Interviewer: How does a binder grip a surface where charged arginines lie among hydrophobic side chains? That is the problem at this site on 23S rRNA (Adenine-N6)-dimethyltransferase from Pseudonocardiaceae.

The target sequence: MHLLSSGRVITSLVAAADLGPDDLVIDFGAGPGTITAPLARTGSRVLAVERDPRFVAGLRRRFDDRPHVRVVHDDLRTVRLPRRAFAVVASIPFAVSTPLLRRLLTPAASGFCRAELVVEWGLAKRLTAARPRDAESAWWSCRFALTMRRRVPAGCFTPAPRVDAAHLGVRRRSDVDRRVSAILWALLSAAHRRPGSPARVALRGVAPPRITQRLLGDDPAPEITTDTWLALAKTLATDRNVSPPRGMP

The starting minibinder, 65 residues long: MITEKQIKVIKEILKEKGLAKKFKDEEEMIKEIKNGWWDKKENVLIVHVGNNIEDFDMDEIDKLI

Predicted complex (target, then binder):
């Protein structure tokens, strides 16, 4: 188990989240409460999620006199998420980063609005790449702005892990509404079914050929940037003849 | 500000979901409902239930009164 121990990194995470008394923030994998404590000082309401009963006992003792901090004894992979707006500030165990991100980023509708996370360096690099390589990565980056804020060296943890981490910022995109999201889902689902072919070919019957030819050219889905996917979806969203897609997650 | 009528409806929902057993007794259940985090903008009440949370759309609760 590698616990984030750098005060400078913790301060940066909490400051970046821009939290105040009207906010709800979740600290997934709260451990001894090293991030929980500065979150509580922002005035935000804090849910400290931890599965280890020894850490849970310590958290409850540490925050007994803080009514804005509630300890949730559960697994971050399955714990119930609030339906109201919430932020996340967490250093998550590397083994469970992708399951947690799926819970936060995949649902088309949720209360999740922003995060400041410490994850493995390699994962953060893949998530922030301009050309998402699969449908899942594209679905996430098109609806959330994913930012590599800084490298977090392995020495910032006790004990140090084998690899460096990153401070990943996550923000729900305000210009991607339900209609744009539904169109994105249809586009990404169809195009990534045939990732070796030009995406415009896979999108016949999904989007007008004149628009896909203009915006995508002959690029296959894995070579198309997040910005291009967004431009295509937004263009289609202004067309009254484009039917609302079905089946979003 | 949560009303006794709202508390009554929430208690009934928790019982119907089989969640009443997550509380020591009815007094604890009522205490947790009263201590819930009520976001008035989205009109959602978050109640601590056992080791987890439940949330309630208070517009829907009010329809059941």
């Amino acid at each position: 188990m590698h616990l984030l121990s750098s005060g400078r990194v913790i301060t940066s995470l909490v400051a970046a989240a821009d939290l105040g008394p009207d906010d709800l923030v979740i600290d997934f994998g709260a451990g001894p409460g090293t991030i929980t404590a500065p979150l509580a000082r922002t005035g935000s309401r804090v849910l400290a999620v931890e599965r280890d009963p020894r850490f849970v006992a310590g958290l409850r003792r540490r925050f007994d006199d803080r009514p804005h901090v509630r300890v949730v004894h559960d697994d971050l992979r399955t714990v119930r998420l609030p339906r109201r707006a919430f932020a996340v500030v967490a250093s998550i165990p590397f083994a469970v980063s992708t399951p947690l991100l799926r819970r936060l980023l995949t649902p088309a509708a949720s209360g999740f609005c922003r995060a400041e996370l410490v994850v493995e360096w390699g994962l953060a690099k893949r998530l922030t790449a301009a050309r998402p390589r699969d449908a899942e990565s594209a679905w996430w980056s098109c609806r959330f702005a994913l930012t590599m804020r800084r490298r977090v060296p392995a020495g910032c943890f006790t004990p140090a892990p084998r690899v460096d981490a990153a401070h990943l910022g996550v923000r729900r995109r305000s210009d991607v509404d339900r209609r744009v999201s539904a169109i994105l889902w249809a586009l990404l689902s169809a195009a990534h079914r045939r990732p070796g072919s030009p995406a415009r070919v896979a999108l016949r019957g999904v989007a007008p050929p004149r628009i896909t030819q203009r915006l995508l050219g002959d690029d296959p889905a894995p070579e198309i940037t997040t910005d291009t996917w967004l431009a295509l979806a937004k263009t289609l969203a202004t067309d009254r003849n484009v039917s609302p897609p079905r089946g979003m997650p | 500000m949560i009303t006794e009528k709202q508390i009554k409806v929430i208690k009934e929902i928790l019982k119907e979901k089989g969640l009443a057993k997550k509380f020591k007794d009815e007094e604890e259940m009522i205490k947790e409902i009263k201590n819930g985090w009520w976001d008035k903008k989205e009109n959602v009440l978050i109640v601590h239930v056992g080791n987890n949370i439940e949330d309630f759309d208070m517009d829907e609760i009010d329809k059941l009164i």

Designer: Arginine offers both a charge to pair with and a hydrocarbon stem to lie against. All the structures and outcomes here are computed, not measured. Each variant is built on the incumbent, the best design so far, and compared with it.

Interviewer: What does H48F do, in the binder's second strand?

Designer: It is predicted to strengthen binding greatly, and becomes the incumbent. Histidine hydrogen-bonds to the target's Arg70 and rests against it. Phenylalanine gives up the bond but touches both Arg70 and target Leu47, so added hydrophobic contact probably outweighs the loss.

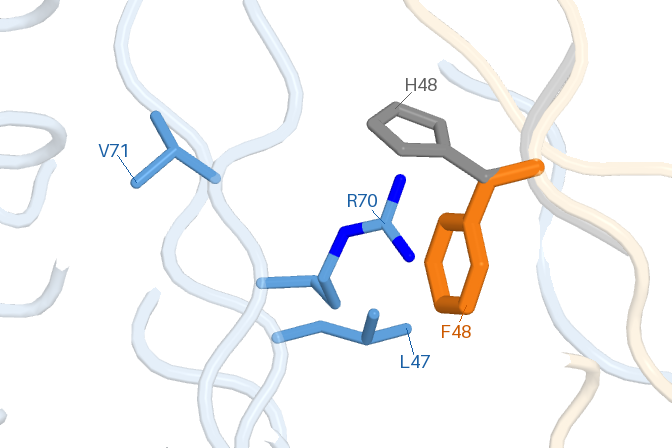
H48F with target Leu47, Arg70 and Val71; the old side chain is gray, the new one orange and target residues blue. In every panel, a dashed line is a polar contact in that particular model; only those that persist from model to model count as bonds in the text.

Interviewer: And I53K, in the third strand?

Designer: That is expected to hurt badly. Isoleucine lies against target Arg80 and Pro82, whereas the lysine variant has no reliable docked position. A positive charge beside that arginine is a plausible cause.

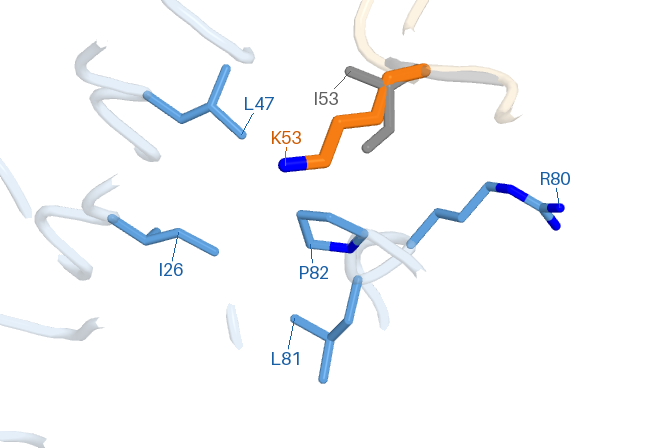
I53K laid onto the earlier design's pose, with target Leu47, Arg80 and Pro82.

Interviewer: What about F48Y?

Designer: It is predicted to weaken binding sharply. The model no longer places the binder with confidence, perhaps because the added hydroxyl fits poorly where phenylalanine meets target Leu47 and Arg70.

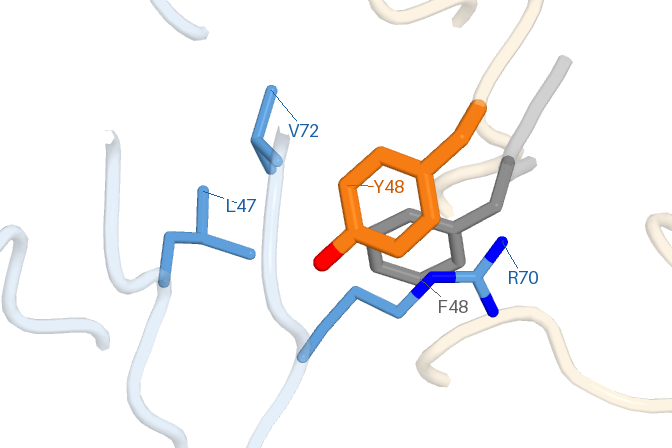
F48Y with target Leu47, Arg70 and Val72.

Interviewer: How does the loop mutation E42F fare?

Designer: It is expected to hurt. Both side chains touch target Arg84 and Ala85, but only glutamate hydrogen-bonds to the Ala85 backbone. The ring apparently cannot make up for that bond.

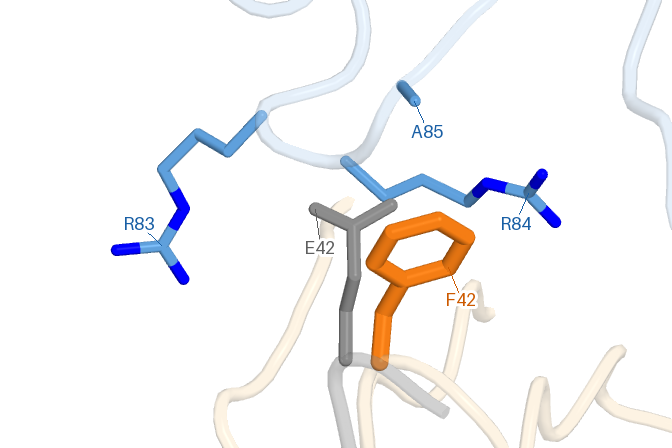
E42F with target Arg83, Arg84 and Ala85.

Interviewer: And N51H, in another loop?

Designer: This variant is predicted to weaken binding. Histidine keeps asparagine's contact with target His73 and shows a backbone hydrogen bond to it as well, so the contacts leave the decline unexplained.

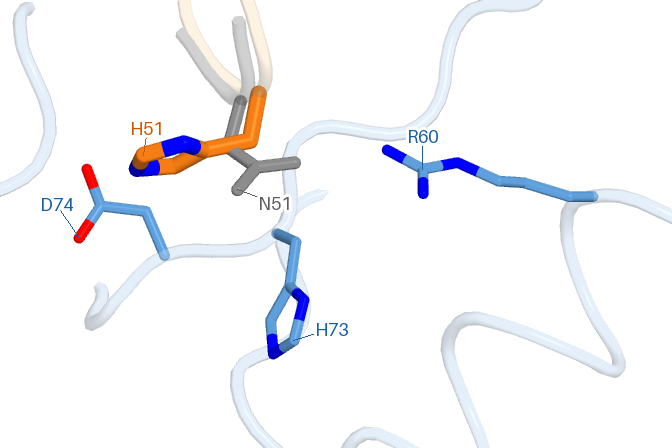
N51H with target Arg60, His73 and Asp74.

Interviewer: What comes of D57Q, in the third strand?

Designer: It is expected to help, and is carried forward. Aspartate only grazes target Arg83, and glutamine makes no lasting contact with the target, so the interface offers no clear reason.

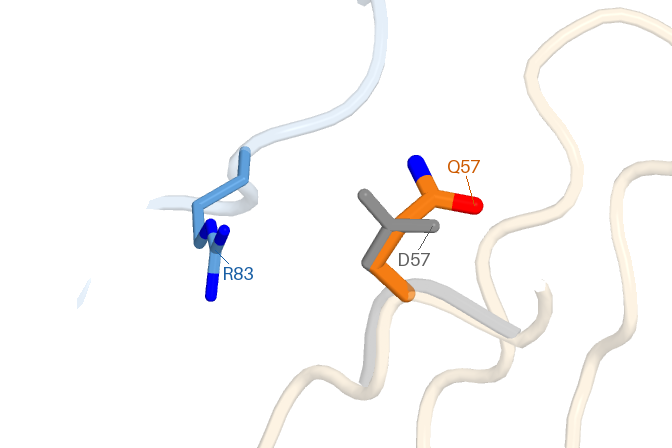
D57Q with target Arg83.

Interviewer: Back in the second strand, what about F48D?

Designer: Binding is predicted to weaken greatly, and the bound arrangement becomes uncertain. Aspartate might seem a partner for target Arg70, but it removes the ring lying against that residue and Leu47. With histidine and tyrosine also behind phenylalanine, this position seems to prefer a wholly nonpolar side chain.

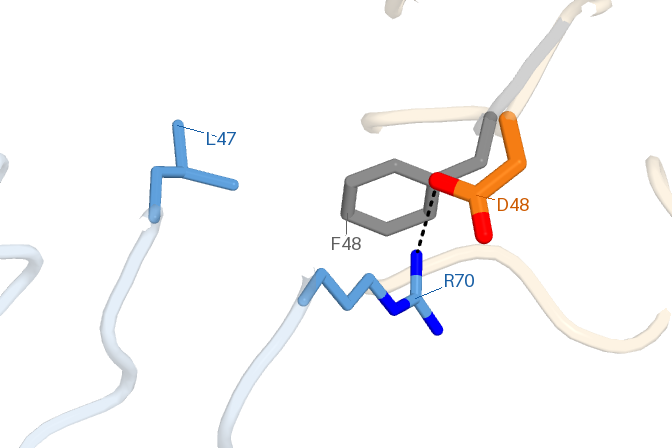
F48D with target Leu47 and Arg70.

Interviewer: And V44I, along the same strand?

Designer: It is predicted to strengthen binding, giving a new incumbent. Valine touches target Arg84, while isoleucine reaches Arg83 too. Its extra carbon probably covers more of the arginine stems, and its branched shape still suits a strand.

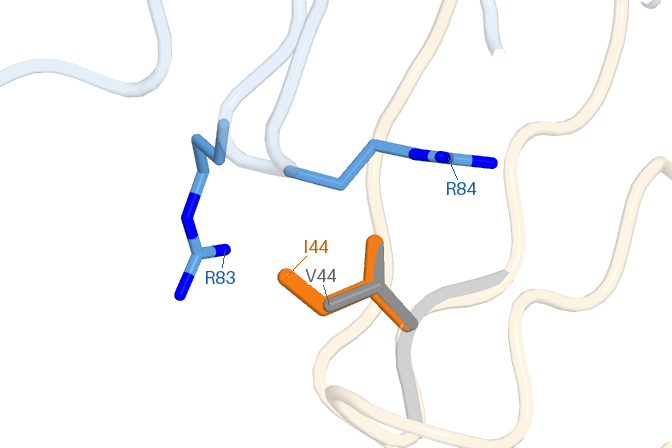
V44I with target Arg83 and Arg84.

Interviewer: What happens with N51F?

Designer: It is expected to hurt considerably. In the incumbent, asparagine hydrogen-bonds to target Arg60. Phenylalanine merely leans on Arg60, though the contacts with target His73 survive. Since histidine also falls short, this loop may favor a small polar residue over a ring.

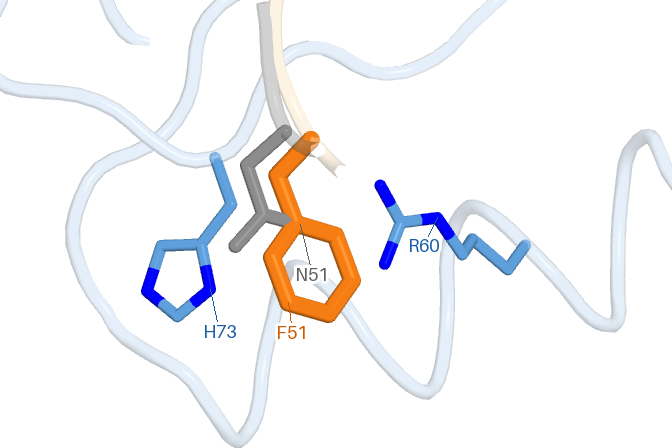
N51F with target Arg60 and His73.

Interviewer: How about D55W, in the third strand?

Designer: That is predicted to weaken binding severely. Aspartate forms a salt bridge with target Arg80 and a hydrogen bond to the Arg83 backbone. With tryptophan, no dependable complex emerges, possibly because of the lost charge, the added bulk or both.

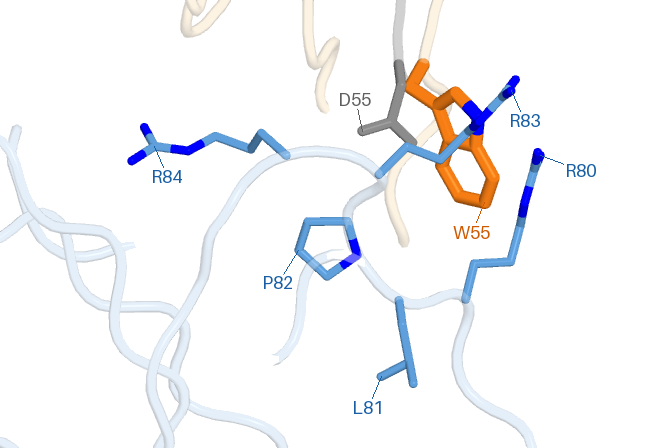
D55W with target Arg80, Pro82 and Arg83.

Interviewer: What about I44K and N52D together, in the second and third strands?

Designer: The pair is expected to hurt badly, and leaves the binder's placement unresolved. Lysine brings positive charge where isoleucine meets target Arg83 and Arg84, and aspartate brings negative charge where asparagine hydrogen-bonds to target Asp74. Either could cause repulsion, but their effects cannot be separated.

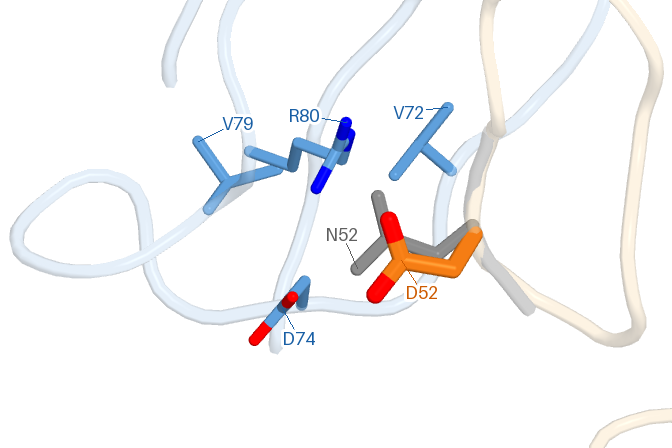
N52D laid onto the earlier design's pose, with target Val72, Asp74, Val79 and Arg80.

Interviewer: And W38L, in the first strand, combined with I53Y?

Designer: Together they are predicted to strengthen binding, and both enter the incumbent. Tryptophan only brushes target Arg45, whereas Leu38 hydrogen-bonds to it through the binder's backbone. Tyr53 keeps isoleucine's contacts with target Arg80 and Pro82, reaches Leu47 and adds hydrogen bonds with Arg80. Elsewhere, binder Glu60 gains a salt bridge to target Arg83. A ring with a polar tip plausibly suits this mixed patch, but neither mutation can take the credit alone.

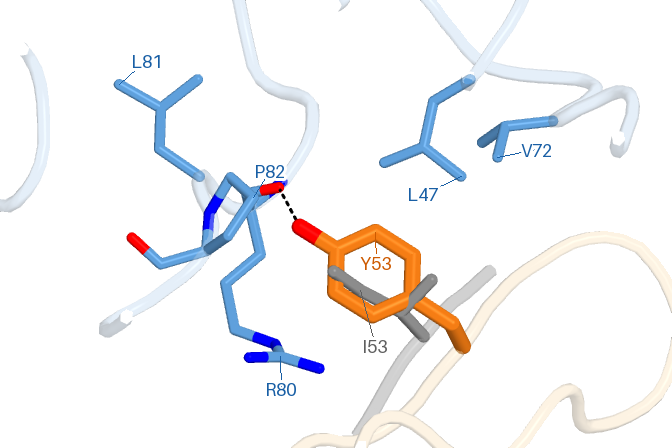
I53Y with target Leu47, Arg80 and Pro82.

Interviewer: What does L38Y do from there?

Designer: Predicted binding stays about the same, so leucine remains. The hydrogen bond to target Arg45 persists, and because it comes from the binder's backbone, the side chain probably matters little.

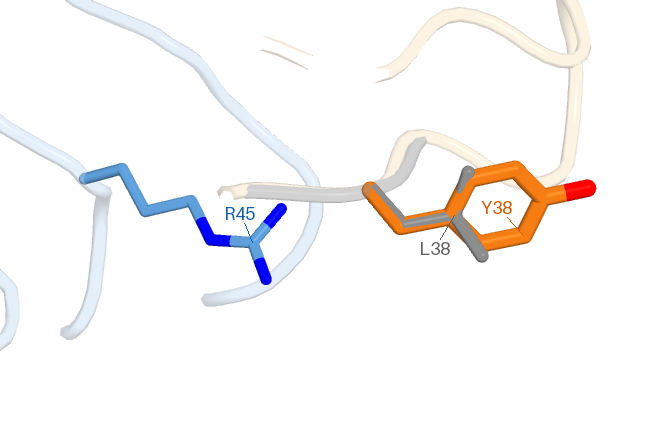
L38Y with target Arg45.

Interviewer: How do D39I and E54P fare together, in the first and third strands?

Designer: They are predicted to weaken binding greatly, with no trustworthy docking. Binder Asp39 pairs with target Arg84, and binder Glu54 with target Arg80, and neither replacement can form a salt bridge. Proline may also distort the strand, though the share of each mutation is unknown.

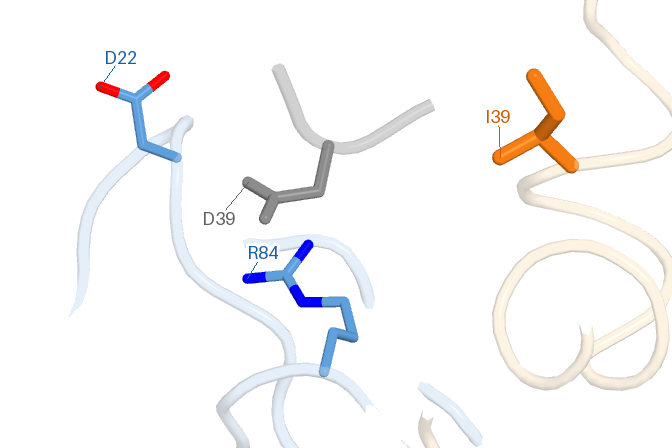
D39I laid onto the earlier design's pose, with target Asp22 and Arg84.

Interviewer: And E42D, back in the loop?

Designer: It is expected neither to help nor to hurt, and glutamate stays. The shorter acid still touches target Arg84 and bonds to the Ala85 backbone, which may be why it is tolerated where phenylalanine is not. Binder Tyr53 loses contact with target Leu47 at no evident cost.

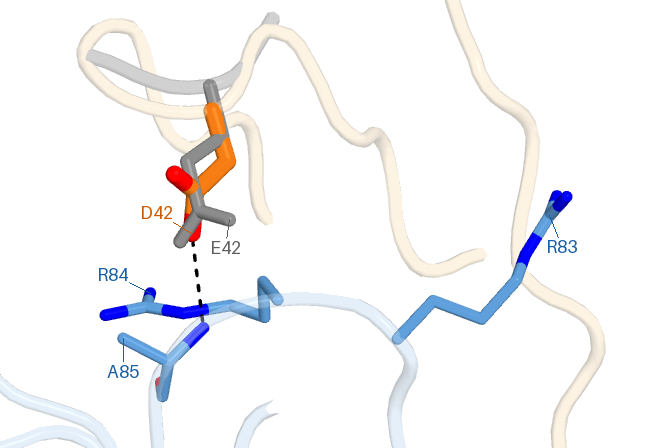
E42D with target Arg83, Arg84 and Ala85.

Interviewer: What about E54Q?

Designer: Little change in binding is predicted, so the incumbent holds. The salt bridge to target Arg80 dwindles to a glancing contact, and the backbone of binder Tyr53 loses its bond to that arginine. This charge looks dispensable, so its loss alone probably doesn't explain the result for D39I with E54P.

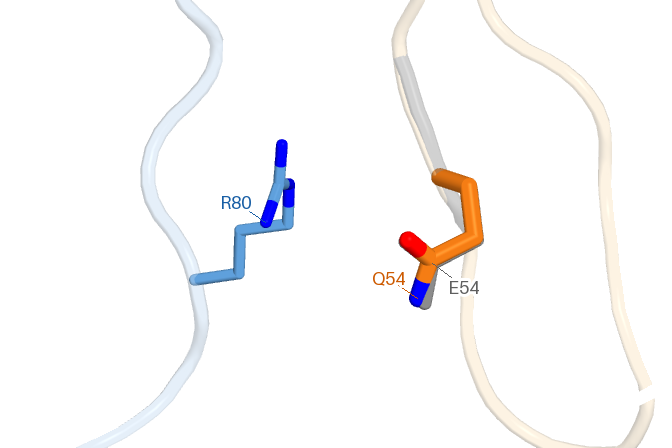
E54Q with target Arg80.

Interviewer: And F56L, in the third strand?

Designer: It is expected to leave binding roughly unchanged, and is not kept. Either side chain only skims target Arg83. Two salt bridges disappear without apparent penalty, binder Asp55 to target Arg80 and binder Glu60 to target Arg83, hinting that D55W suffers from more than a lost salt bridge.

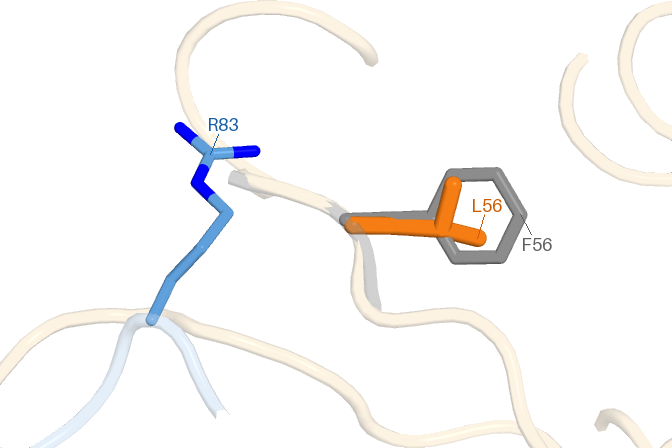
F56L with target Arg83.

Interviewer: Which design comes out best overall?

Designer: The one carrying W38L, V44I, H48F, I53Y and D57Q. Together these are predicted to strengthen binding greatly over the start, and the interface is modelled with confidence.

Its sequence: MITEKQIKVIKEILKEKGLAKKFKDEEEMIKEIKNGWLDKKENILIVFVGNNYEDFQMDEIDKLI

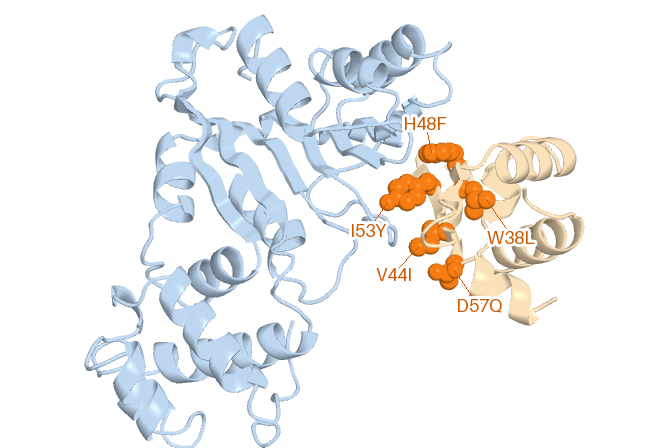
The final complex, with the target pale blue, the binder pale orange and side chains that differ from the start as orange spheres.

Interviewer: So what does this target want from a binder?

Designer: The predictions favor hydrophobic contact supported by well-placed polar groups. On the binder, that means nonpolar Phe48 against target Leu47 and Arg70, Ile44 against target Arg83 and Arg84, and Tyr53, introduced alongside Leu38, against target Arg80 and Pro82. Binder Trp37 also lies across the target's strands, though no variant tests it.

Around these, the predictions favor an acid at binder position 42, asparagine at 51 and aspartate at 55. Binder Asp39 and Asn52 seem worth keeping, although each changes only in a pair, while positions 38, 54 and 56 tolerate some substitution. The things to avoid appear to be lysine facing the target's arginines, polar groups at 48, bulky rings at 42, 51 or 55, and possibly proline within a strand.